Editing a nanobody against MSS4

The nanobody covered a patch of the guanine nucleotide exchange factor MSS4 made of a short hydrophobic helix, an adjoining strand and loops bearing several acidic side chains.

Target sequence: MEPCELQNELVSAEGRNRKAVLCQRCGSRVLQPGTALFSRRQLFLPSMRKKPDLVDGSNPDGDVLEEHWLVNDMFIFENVGFTKDVGNVKFLVCADCEIGPIGWHCLDDKNSFYVALERVSHE

Starting nanobody sequence: QLQLVESGGGLVQAGGSLRLSCTASGSANQMGWFRQGPGKEREFVAYIKFKSGSTYYADSVKGRFTISRDNAKNTLYLQMNSLKSEDTAVYYCAAKRFIRGRIHSVWGKGTRVTVSS

Backbone model:
Amino acid sequence: MEPCELQNELVSAEGRNRKAVLCQRCGSRVLQPGTALFSRRQLFLPSMRKKPDLVDGSNPDGDVLEEHWLVNDMFIFENVGFTKDVGNVKFLVCADCEIGPIGWHCLDDKNSFYVALERVSHE
Amino acid sequence: QLQLVESGGGLVQAGGSLRLSCTASGSANQMGWFRQGPGKEREFVAYIKFKSGSTYYADSVKGRFTISRDNAKNTLYLQMNSLKSEDTAVYYCAAKRFIRGRIHSVWGKGTRVTVSS
């Protein structure tokens, strides 16, 4: 049995999202099925809130999350917003209701955007 | 509301060529194409950034497909050459608008391309 089959409900045999990725709060579509790649990476995301105002040098509450949808170009996103820079990172938010962070982006790695599986719904 | 209308789909023999068009009712920051083949998931094909003119392609179509635009007609084109049976899909035009640091997408209804042996 392939490792991707153990996560068969959400992850295809090619490692892609089987389902659309949606905002948990408002249902806005963030990603179409098949457009992102499953990725394991330990990333700290501050606790979710509406219109997060994250600042460099603060130490907010949050979680280290390990499972992400990796997107390799901003064009692929259906709807997404970004926070201000926090050091070399931008966090991702829902474009419509502004709840987040739902994801993480390092400014030094222009083609890598991560959306946390725990912070979105799948339909 | 921005609207996109695709055209140019049809039946074509393998090795042939076809040009898709997408006419937009307003401006966008980026436009491009996705496609969805029978029993497959929607996949990225190509896009163009309107300000810079930079173009980007999926590996599966690089060298065979060319994306271009006509700003006067508000129209995006996809020239598809050396077509293969695996290019059979519904092709969707997509536009991205950047509003206050947010990306919002608009989609067309799609145009069908069938590549026969």
């Amino acid at each position: 049995m392939e490792p991707c089959e153990l996560q068969n409900e959400l992850v295809s045999a090619e490692g892609r999202n089987r389902k659309a990725v949606l905002c948990q709060r408002c249902g806005s579509r963030v990603l179409q099925p098949g457009t992102a790649l499953f990725s394991r990476r330990q990333l700290f995301l501050p606790s979710m809130r509406k219109k997060p105002d994250l600042v460099d040098g603060s130490n907010p509450d949050g979680d280290v999350l390990e499972e992400h949808w990796l997107v390799n170009d901003m064009f692929i996103f259906e709807n997404v917003g970004f926070t201000k820079d926090v050091g070399n990172v931008k966090f991702l938010v829902c474009a419509d209701c502004e709840i987040g962070p739902i994801g993480w982006h390092c400014l030094d790695d222009k083609n890598s955007f991560y959306v946390a599986l725990e912070r979105v719904s799948h339909e | 509301q921005l609207q996109l209308v695709e055209s140019g789909g049809g039946l074509v023999q393998a090795g042939g060529s076809l040009r898709l068009s997408c006419t937009a009712s307003g401006s966008a920051n980026q436009m491009g194409w996705f496609r969805q083949g029978p029993g497959k998931e929607r996949e990225f094909v190509a896009y163009i950034k309107f300000k810079s003119g930079s173009t980007y392609y999926a590996d599966s179509v690089k060298g065979r497909f060319t994306i271009s635009r006509d700003n006067a007609k508000n129209t995006l084109y996809l020239q598809m050459n050396s077509l293969k049976s695996e290019d059979t899909a519904v092709y969707y035009c997509a536009a991205k608008r950047f509003i206050r640091g947010r990306i919002h997408s608009v989609w067309g209804k799609g145009t069908r391309v069938t590549v026969s042996s």

Residues were numbered sequentially along each chain, not by an antibody scheme. All structures and binding effects were computed, not measured, and may be mistaken.

In the starting model, the binder's Gln30, Phe34, Phe44, Tyr47 and Lys96 gathered around target Phe75. Binder residues 102 to 105, in the CDR3 loop, ran alongside target residues 78 to 81.

Variant 1. I103V shortened binder Ile103, which lay against target Met74 and Val80 and shared a backbone hydrogen bond with Val80. Against the parent, the prediction was weaker binding. No reliable pose emerged, but valine may have been too short to fill this hydrophobic site.

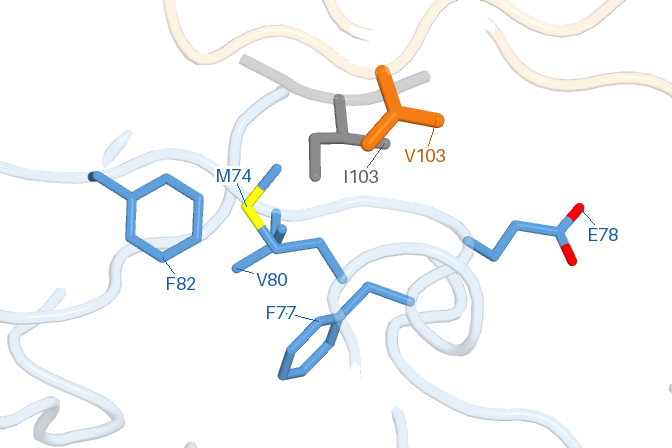
I103V, with the old side chain gray, the new one orange and target residues, including Met74 and Val80, blue. The close-ups each come from a single predicted structure, whose polar contacts are dashed; only those that persist from model to model count as bonds in the text.

Variant 2. I103L moved the branch point of the same side chain beside target Met74 and Val80. With leucine swapped in, the binder was predicted to bind much like the parent, which was retained. Leu103 kept the Met74 contact and the backbone bond but no longer rested on Val80. Binder Phe98 reached target Phe82 while contacts with target Gly34 and Gly81 lapsed, so gains and losses perhaps cancelled.

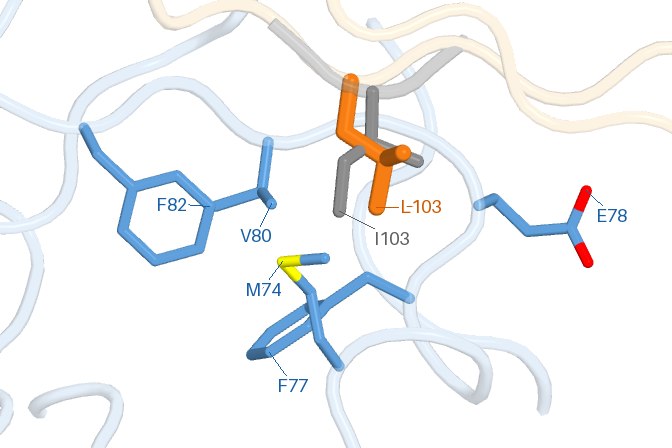
I103L beside target Met74, Val80 and Phe82.

Variant 3. R102L replaced binder Arg102, which touched target Gly81 and Ala95 and formed a salt bridge with Glu98. With leucine in place, the binder was predicted to outbind the parent, and the edit was carried forward. Leu102 lay against Ala95 and Glu98, suggesting that compact nonpolar packing was worth more here than the charge pair.

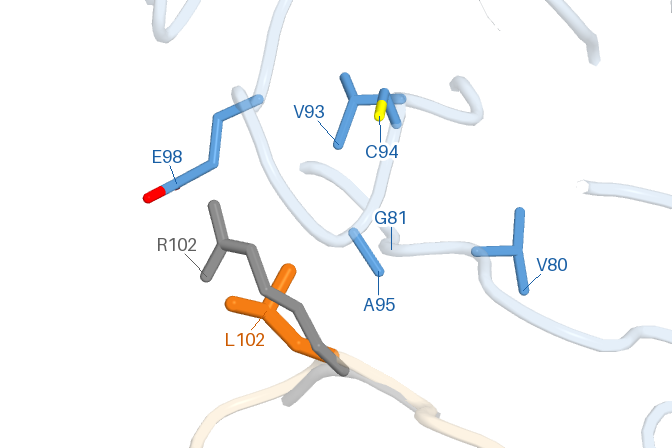
R102L near target Gly81, Ala95 and Glu98.

Variant 4. I103L was tried on the new parent, where binder Ile103 touched target Met74, Val80 and Phe82. The edit improved predicted binding and was kept. Leu103 met target Met74, Phe75 and Val80 with its backbone bond intact, and other binder contacts around Phe75 rearranged. Since this edit had been neutral beside Arg102, its benefit apparently depended on the neighbouring leucine.

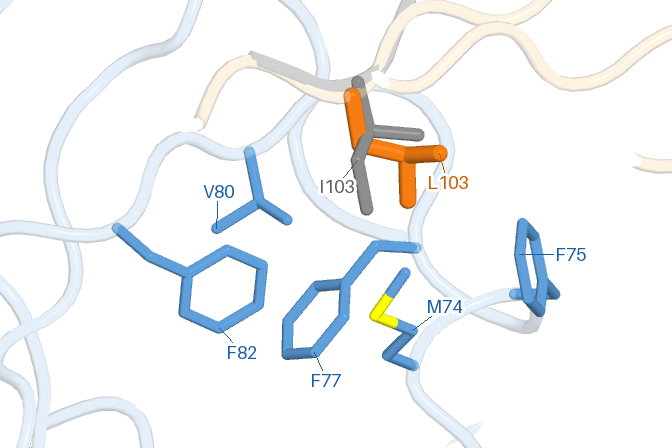
I103L among target Met74, Phe75 and Val80.

Variant 5. K96W replaced binder Lys96, which leaned on target Phe75 and hydrogen-bonded to the backbone of Phe75 and Phe77. The binder bearing tryptophan was computed to engage the target far less tightly than the parent. It could not be placed with confidence. A rigid indole probably could not reproduce the bonds from lysine's amine to the backbone carbonyls.

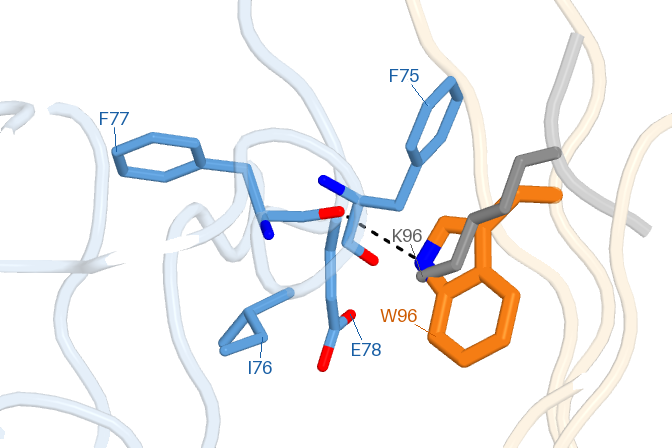
K96W beside target Phe75 and Phe77.

Variant 6. H104F exchanged the ring of binder His104, which touched target Ala95 and hydrogen-bonded to its backbone and to Asp96. Relative to the parent, modelled binding was far weaker. There was no dependable pose to inspect, but a phenyl ring lacks histidine's nitrogens, so lost hydrogen bonds were a likely cause.

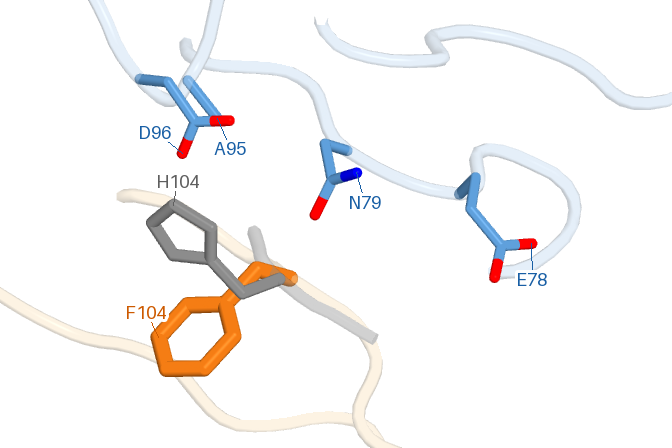
H104F laid onto the parent's pose, near target Ala95 and Asp96.

Variant 7. Q30L made binder Gln30, which rested on target Phe75, nonpolar. After the swap, predicted binding ended up about level with the parent's, and the edit was not kept. Leu30 still touched Phe75. Binder Phe34 and Phe44 regained that ring as Asn29 and Leu103 left it, possibly an even trade.

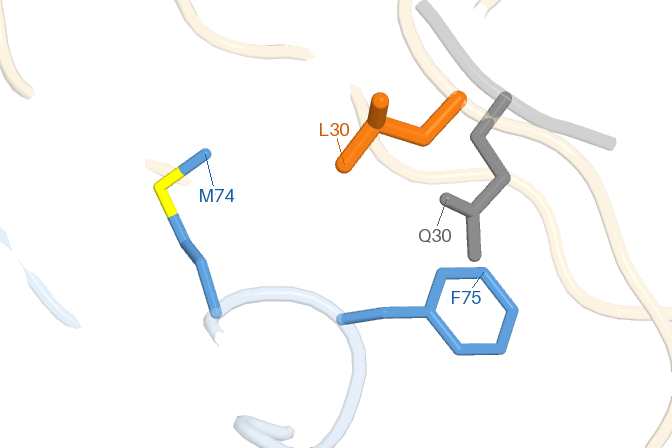
Q30L next to target Met74 and Phe75.

Variant 8. L102K put a positive charge at binder Leu102, which in this parent contacted target Glu98. With lysine in place, the binder was predicted to underperform the parent. Lys102 touched target Ala95 and formed a salt bridge with Glu98, but hydrogen bonds from binder His104 to target Ala95 and from binder Ser105 to target Asn79 disappeared. As with arginine, the charge pair seemed a poor substitute for leucine.

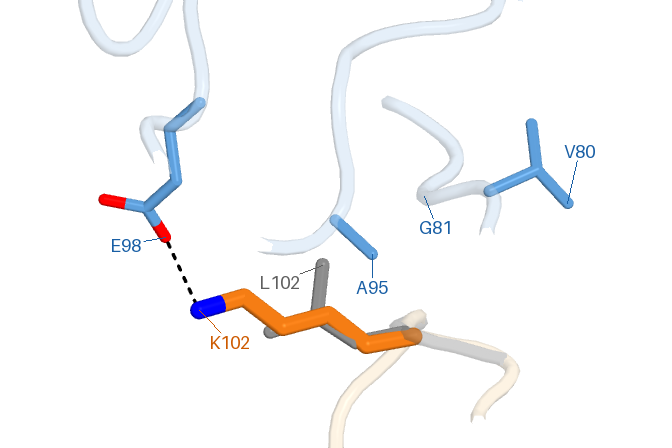
L102K near target Ala95 and Glu98.

Variant 9. L102D placed an acid where binder Leu102 met target Glu98. The edit severely impaired predicted binding compared with the parent. No trustworthy pose was found, though repulsion from Glu98 and the loss of nonpolar surface were plausible reasons.

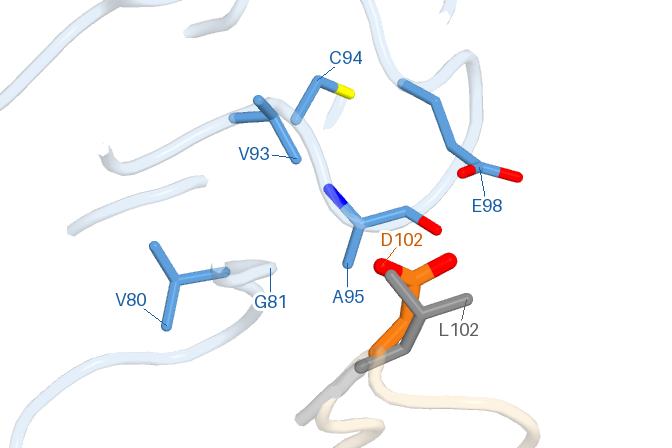
L102D superimposed on the parent's pose, near target Ala95 and Glu98.

Variant 10. N29D, F98L and I99R came together. Binder Asn29 touched target Phe75, binder Phe98 touched target Met74 and Phe82, and binder Ile99 had no lasting contact. The variant was predicted to engage about as tightly as the parent and was set aside. Asp29 stayed on Phe75, Leu98 kept only Met74, and Arg99 found no steady partner. The ring at 98 looked dispensable, although opposing effects could have been hidden.

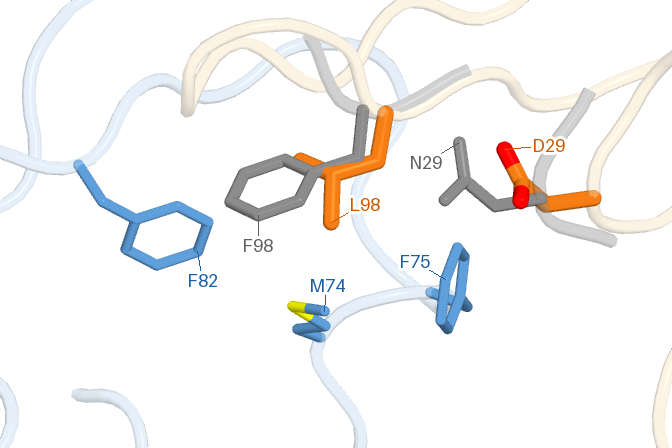
F98L and N29D with target Met74, Phe75 and Phe82.

Variant 11. Q30M put methionine where binder Gln30 met target Phe75. Versus the parent, computed binding was stronger, and this became the new parent. Met30 lay on Phe75, joined by binder Phe34 and Phe44 as Asn29 and Leu103 withdrew. Leucine had caused a similar shift without benefit, so the contacts did not explain the gain. An unbranched, flexible chain may simply have fitted the ring better.

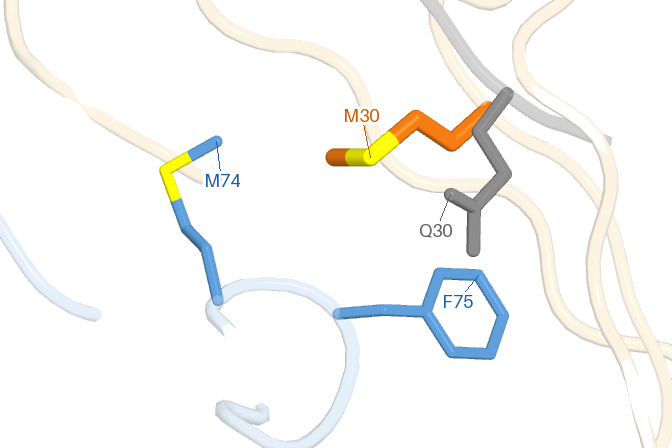
Q30M next to target Met74 and Phe75.

Variant 12. K96W was repeated with Met30 present, binder Lys96 still bonding to the backbone of target Phe75 and Phe77. The swap again gave a far weaker predicted binder than the parent. The pose remained unresolved, and the altered packing around Phe75 evidently had not made the lysine expendable.

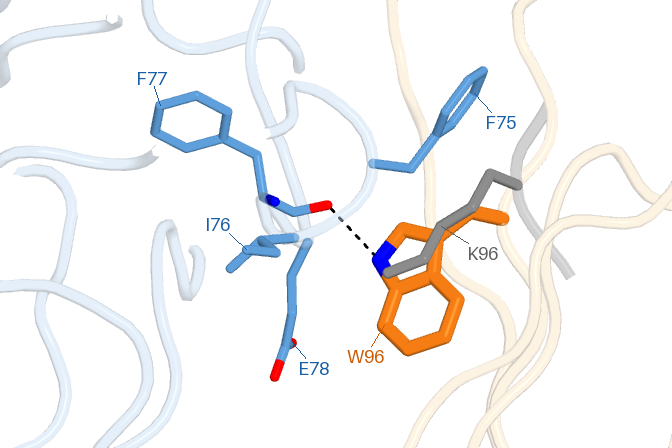
K96W beside target Phe75, Ile76 and Phe77.

Variant 13. L102F enlarged binder Leu102 at its contact with target Glu98. With phenylalanine in place, modelled binding fell below the parent's. The ring reached target Gly81, Val93, Ala95 and Glu98, but binder His104 lost its hydrogen bonds to target Ala95 and Asp96. The broader packing probably came at its neighbour's expense.

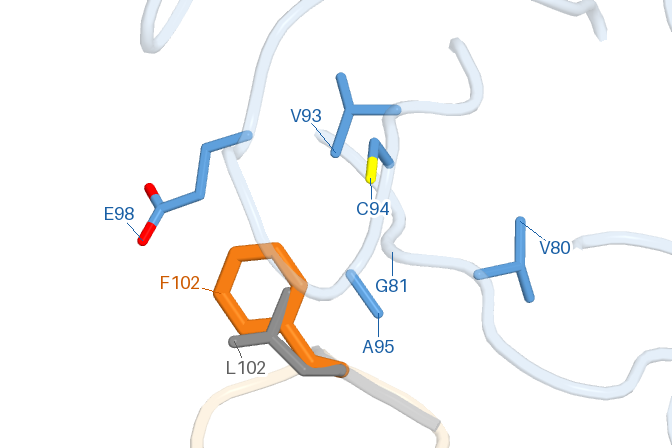
L102F among target Gly81, Val93, Ala95 and Glu98.

Variant 14. K51Y, L102S and H104R were combined. In the binder, Lys51 had no stable contact, Leu102 touched target Glu98, and His104 bonded to target Ala95 and Asp96. The set impaired predicted binding relative to the parent. Tyr51 stayed unengaged, Ser102 touched Ala95, and Arg104 kept the Ala95 bond and formed a salt bridge with Asp96. A backbone bond between binder Gly101 and target Phe82 was lost, which may have contributed, but no single edit could be blamed.

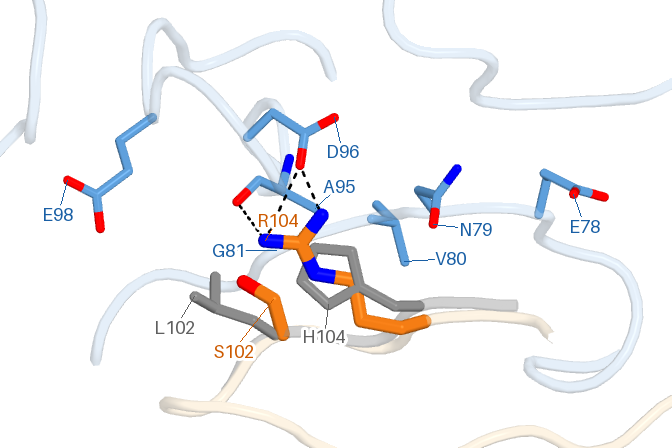
H104R and L102S near target Ala95, Asp96 and Glu98.

Variant 15. M31Y replaced binder Met31, which only grazed target Phe75. The binder bearing tyrosine was expected to hold the target less tightly than the parent. Tyr31 made no persistent target contact, so the interface offered little explanation. The ring might have disturbed the nanobody's own packing.

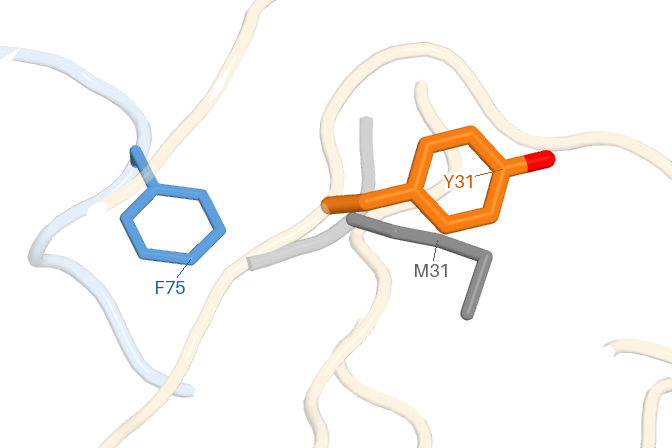
M31Y with target Phe75.

Variant 16. S105R lengthened binder Ser105, which sat against target Glu78, paired with it backbone to backbone, and also hydrogen-bonded to the main chain of target Phe77 and Glu78. Compared with the parent, predicted binding was far weaker. No convincing pose resulted. Arginine probably could neither fit this close approach nor replace the hydroxyl's bonds.

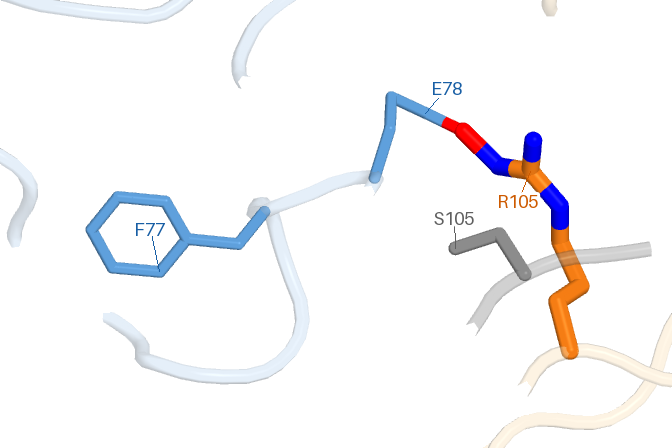
S105R beside target Phe77 and Glu78.

Variant 17. G101D added a side chain to binder Gly101, whose backbone bonded to that of target Phe82. With aspartate swapped in, the design ended up a stronger predicted binder and replaced the parent. The backbone bond persisted, and binder Leu102 regained target Ala95. No salt bridge appeared, so the gain may have come from restraining a flexible loop.

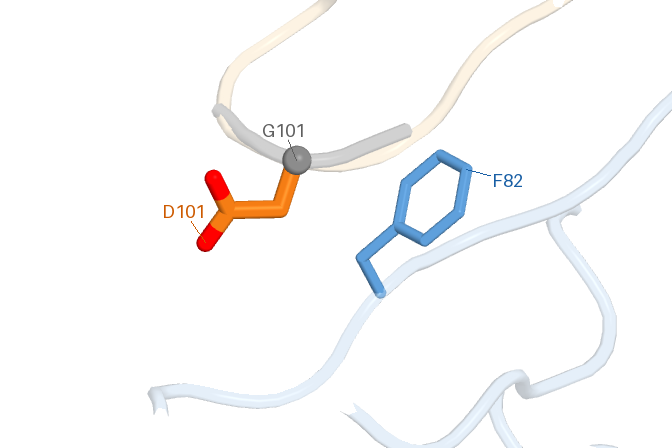
G101D next to target Phe82.

Variant 18. N29D, F50V and F98I were made together. Binder Asn29 and Phe50 had no steady target contact in this parent, while Phe98 lay on target Met74 and Phe82. With all three in place, the binder was predicted to outbind the parent, and all were kept. Asp29 and Val50 remained unengaged, and Ile98 merely brushed Met74. Binder Leu103 gained target Phe77, while Leu102 lost target Ala95. These contacts did not clearly explain the gain, and no edit was isolated.

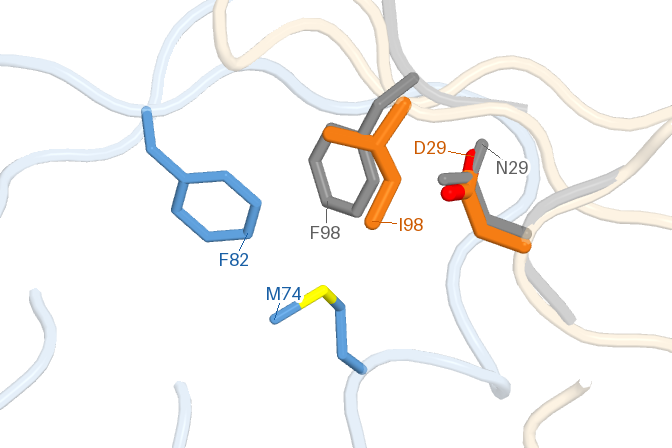
F98I and N29D with target Met74 and Phe82.

Variant 19. K96T shortened binder Lys96, still resting on target Phe75 and bonded to the backbone of Phe75 and Phe77. The edit impaired computed binding, so the parent stood. Thr96 hardly reached Phe75 and made none of those bonds, and binder Ser105 lost a hydrogen bond to the backbone of target Glu78. Together with the tryptophan variants, this suggested that lysine's reach and terminal amine mattered.

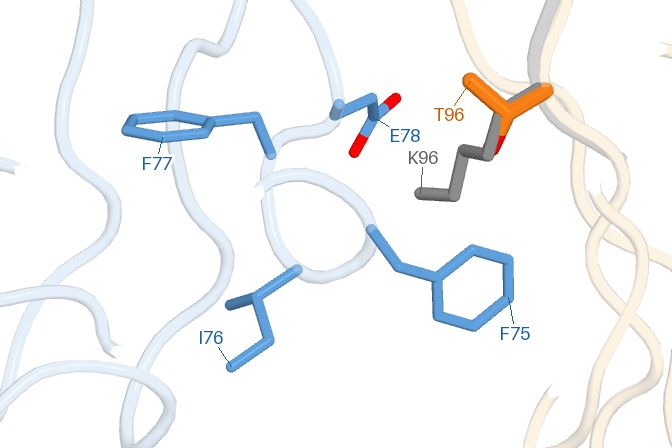
K96T beside target Phe75, Phe77 and Glu78.

The best design was variant 18, carrying N29D, Q30M, F50V, F98I, G101D, R102L and I103L. It was predicted to bind far better than the starting nanobody, with a confidently modelled interface.

Final sequence: QLQLVESGGGLVQAGGSLRLSCTASGSADMMGWFRQGPGKEREFVAYIKVKSGSTYYADSVKGRFTISRDNAKNTLYLQMNSLKSEDTAVYYCAAKRIIRDLLHSVWGKGTRVTVSS

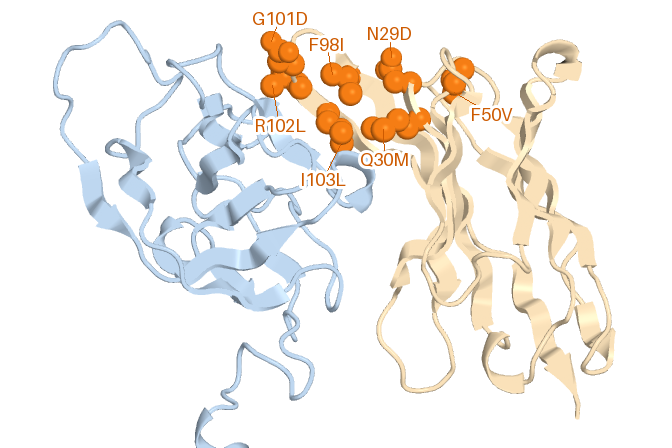
The final complex, with the target pale blue, the binder pale orange and side chains that differ from the start as orange spheres.

Overall, the predictions favored a binder that enclosed target Phe75 with Met30, Phe34, Phe44 and Tyr47, and that paired the backbone of its residues 101, 103 and 105 with target Phe82, Val80 and Glu78. Along that stretch they preferred aspartate to glycine at 101, a medium-sized nonpolar leucine at 102 and, once that was present, leucine at 103 against target Met74 and Val80.

They also favored keeping the binder's polar anchors: a long lysine at 96 and a small serine at 105 to bond to the target backbone around Phe77, and histidine at 104 facing target Asp96. The edits to avoid were tryptophan or threonine at 96, phenylalanine at 104, arginine at 105, valine at 103, tyrosine at 31, and charged or aromatic side chains at 102, above all aspartate. Although the patch was acidic, added salt bridges did not bring better predicted binding, and well-fitted packing that spared the hydrogen bonds seemed to count for more.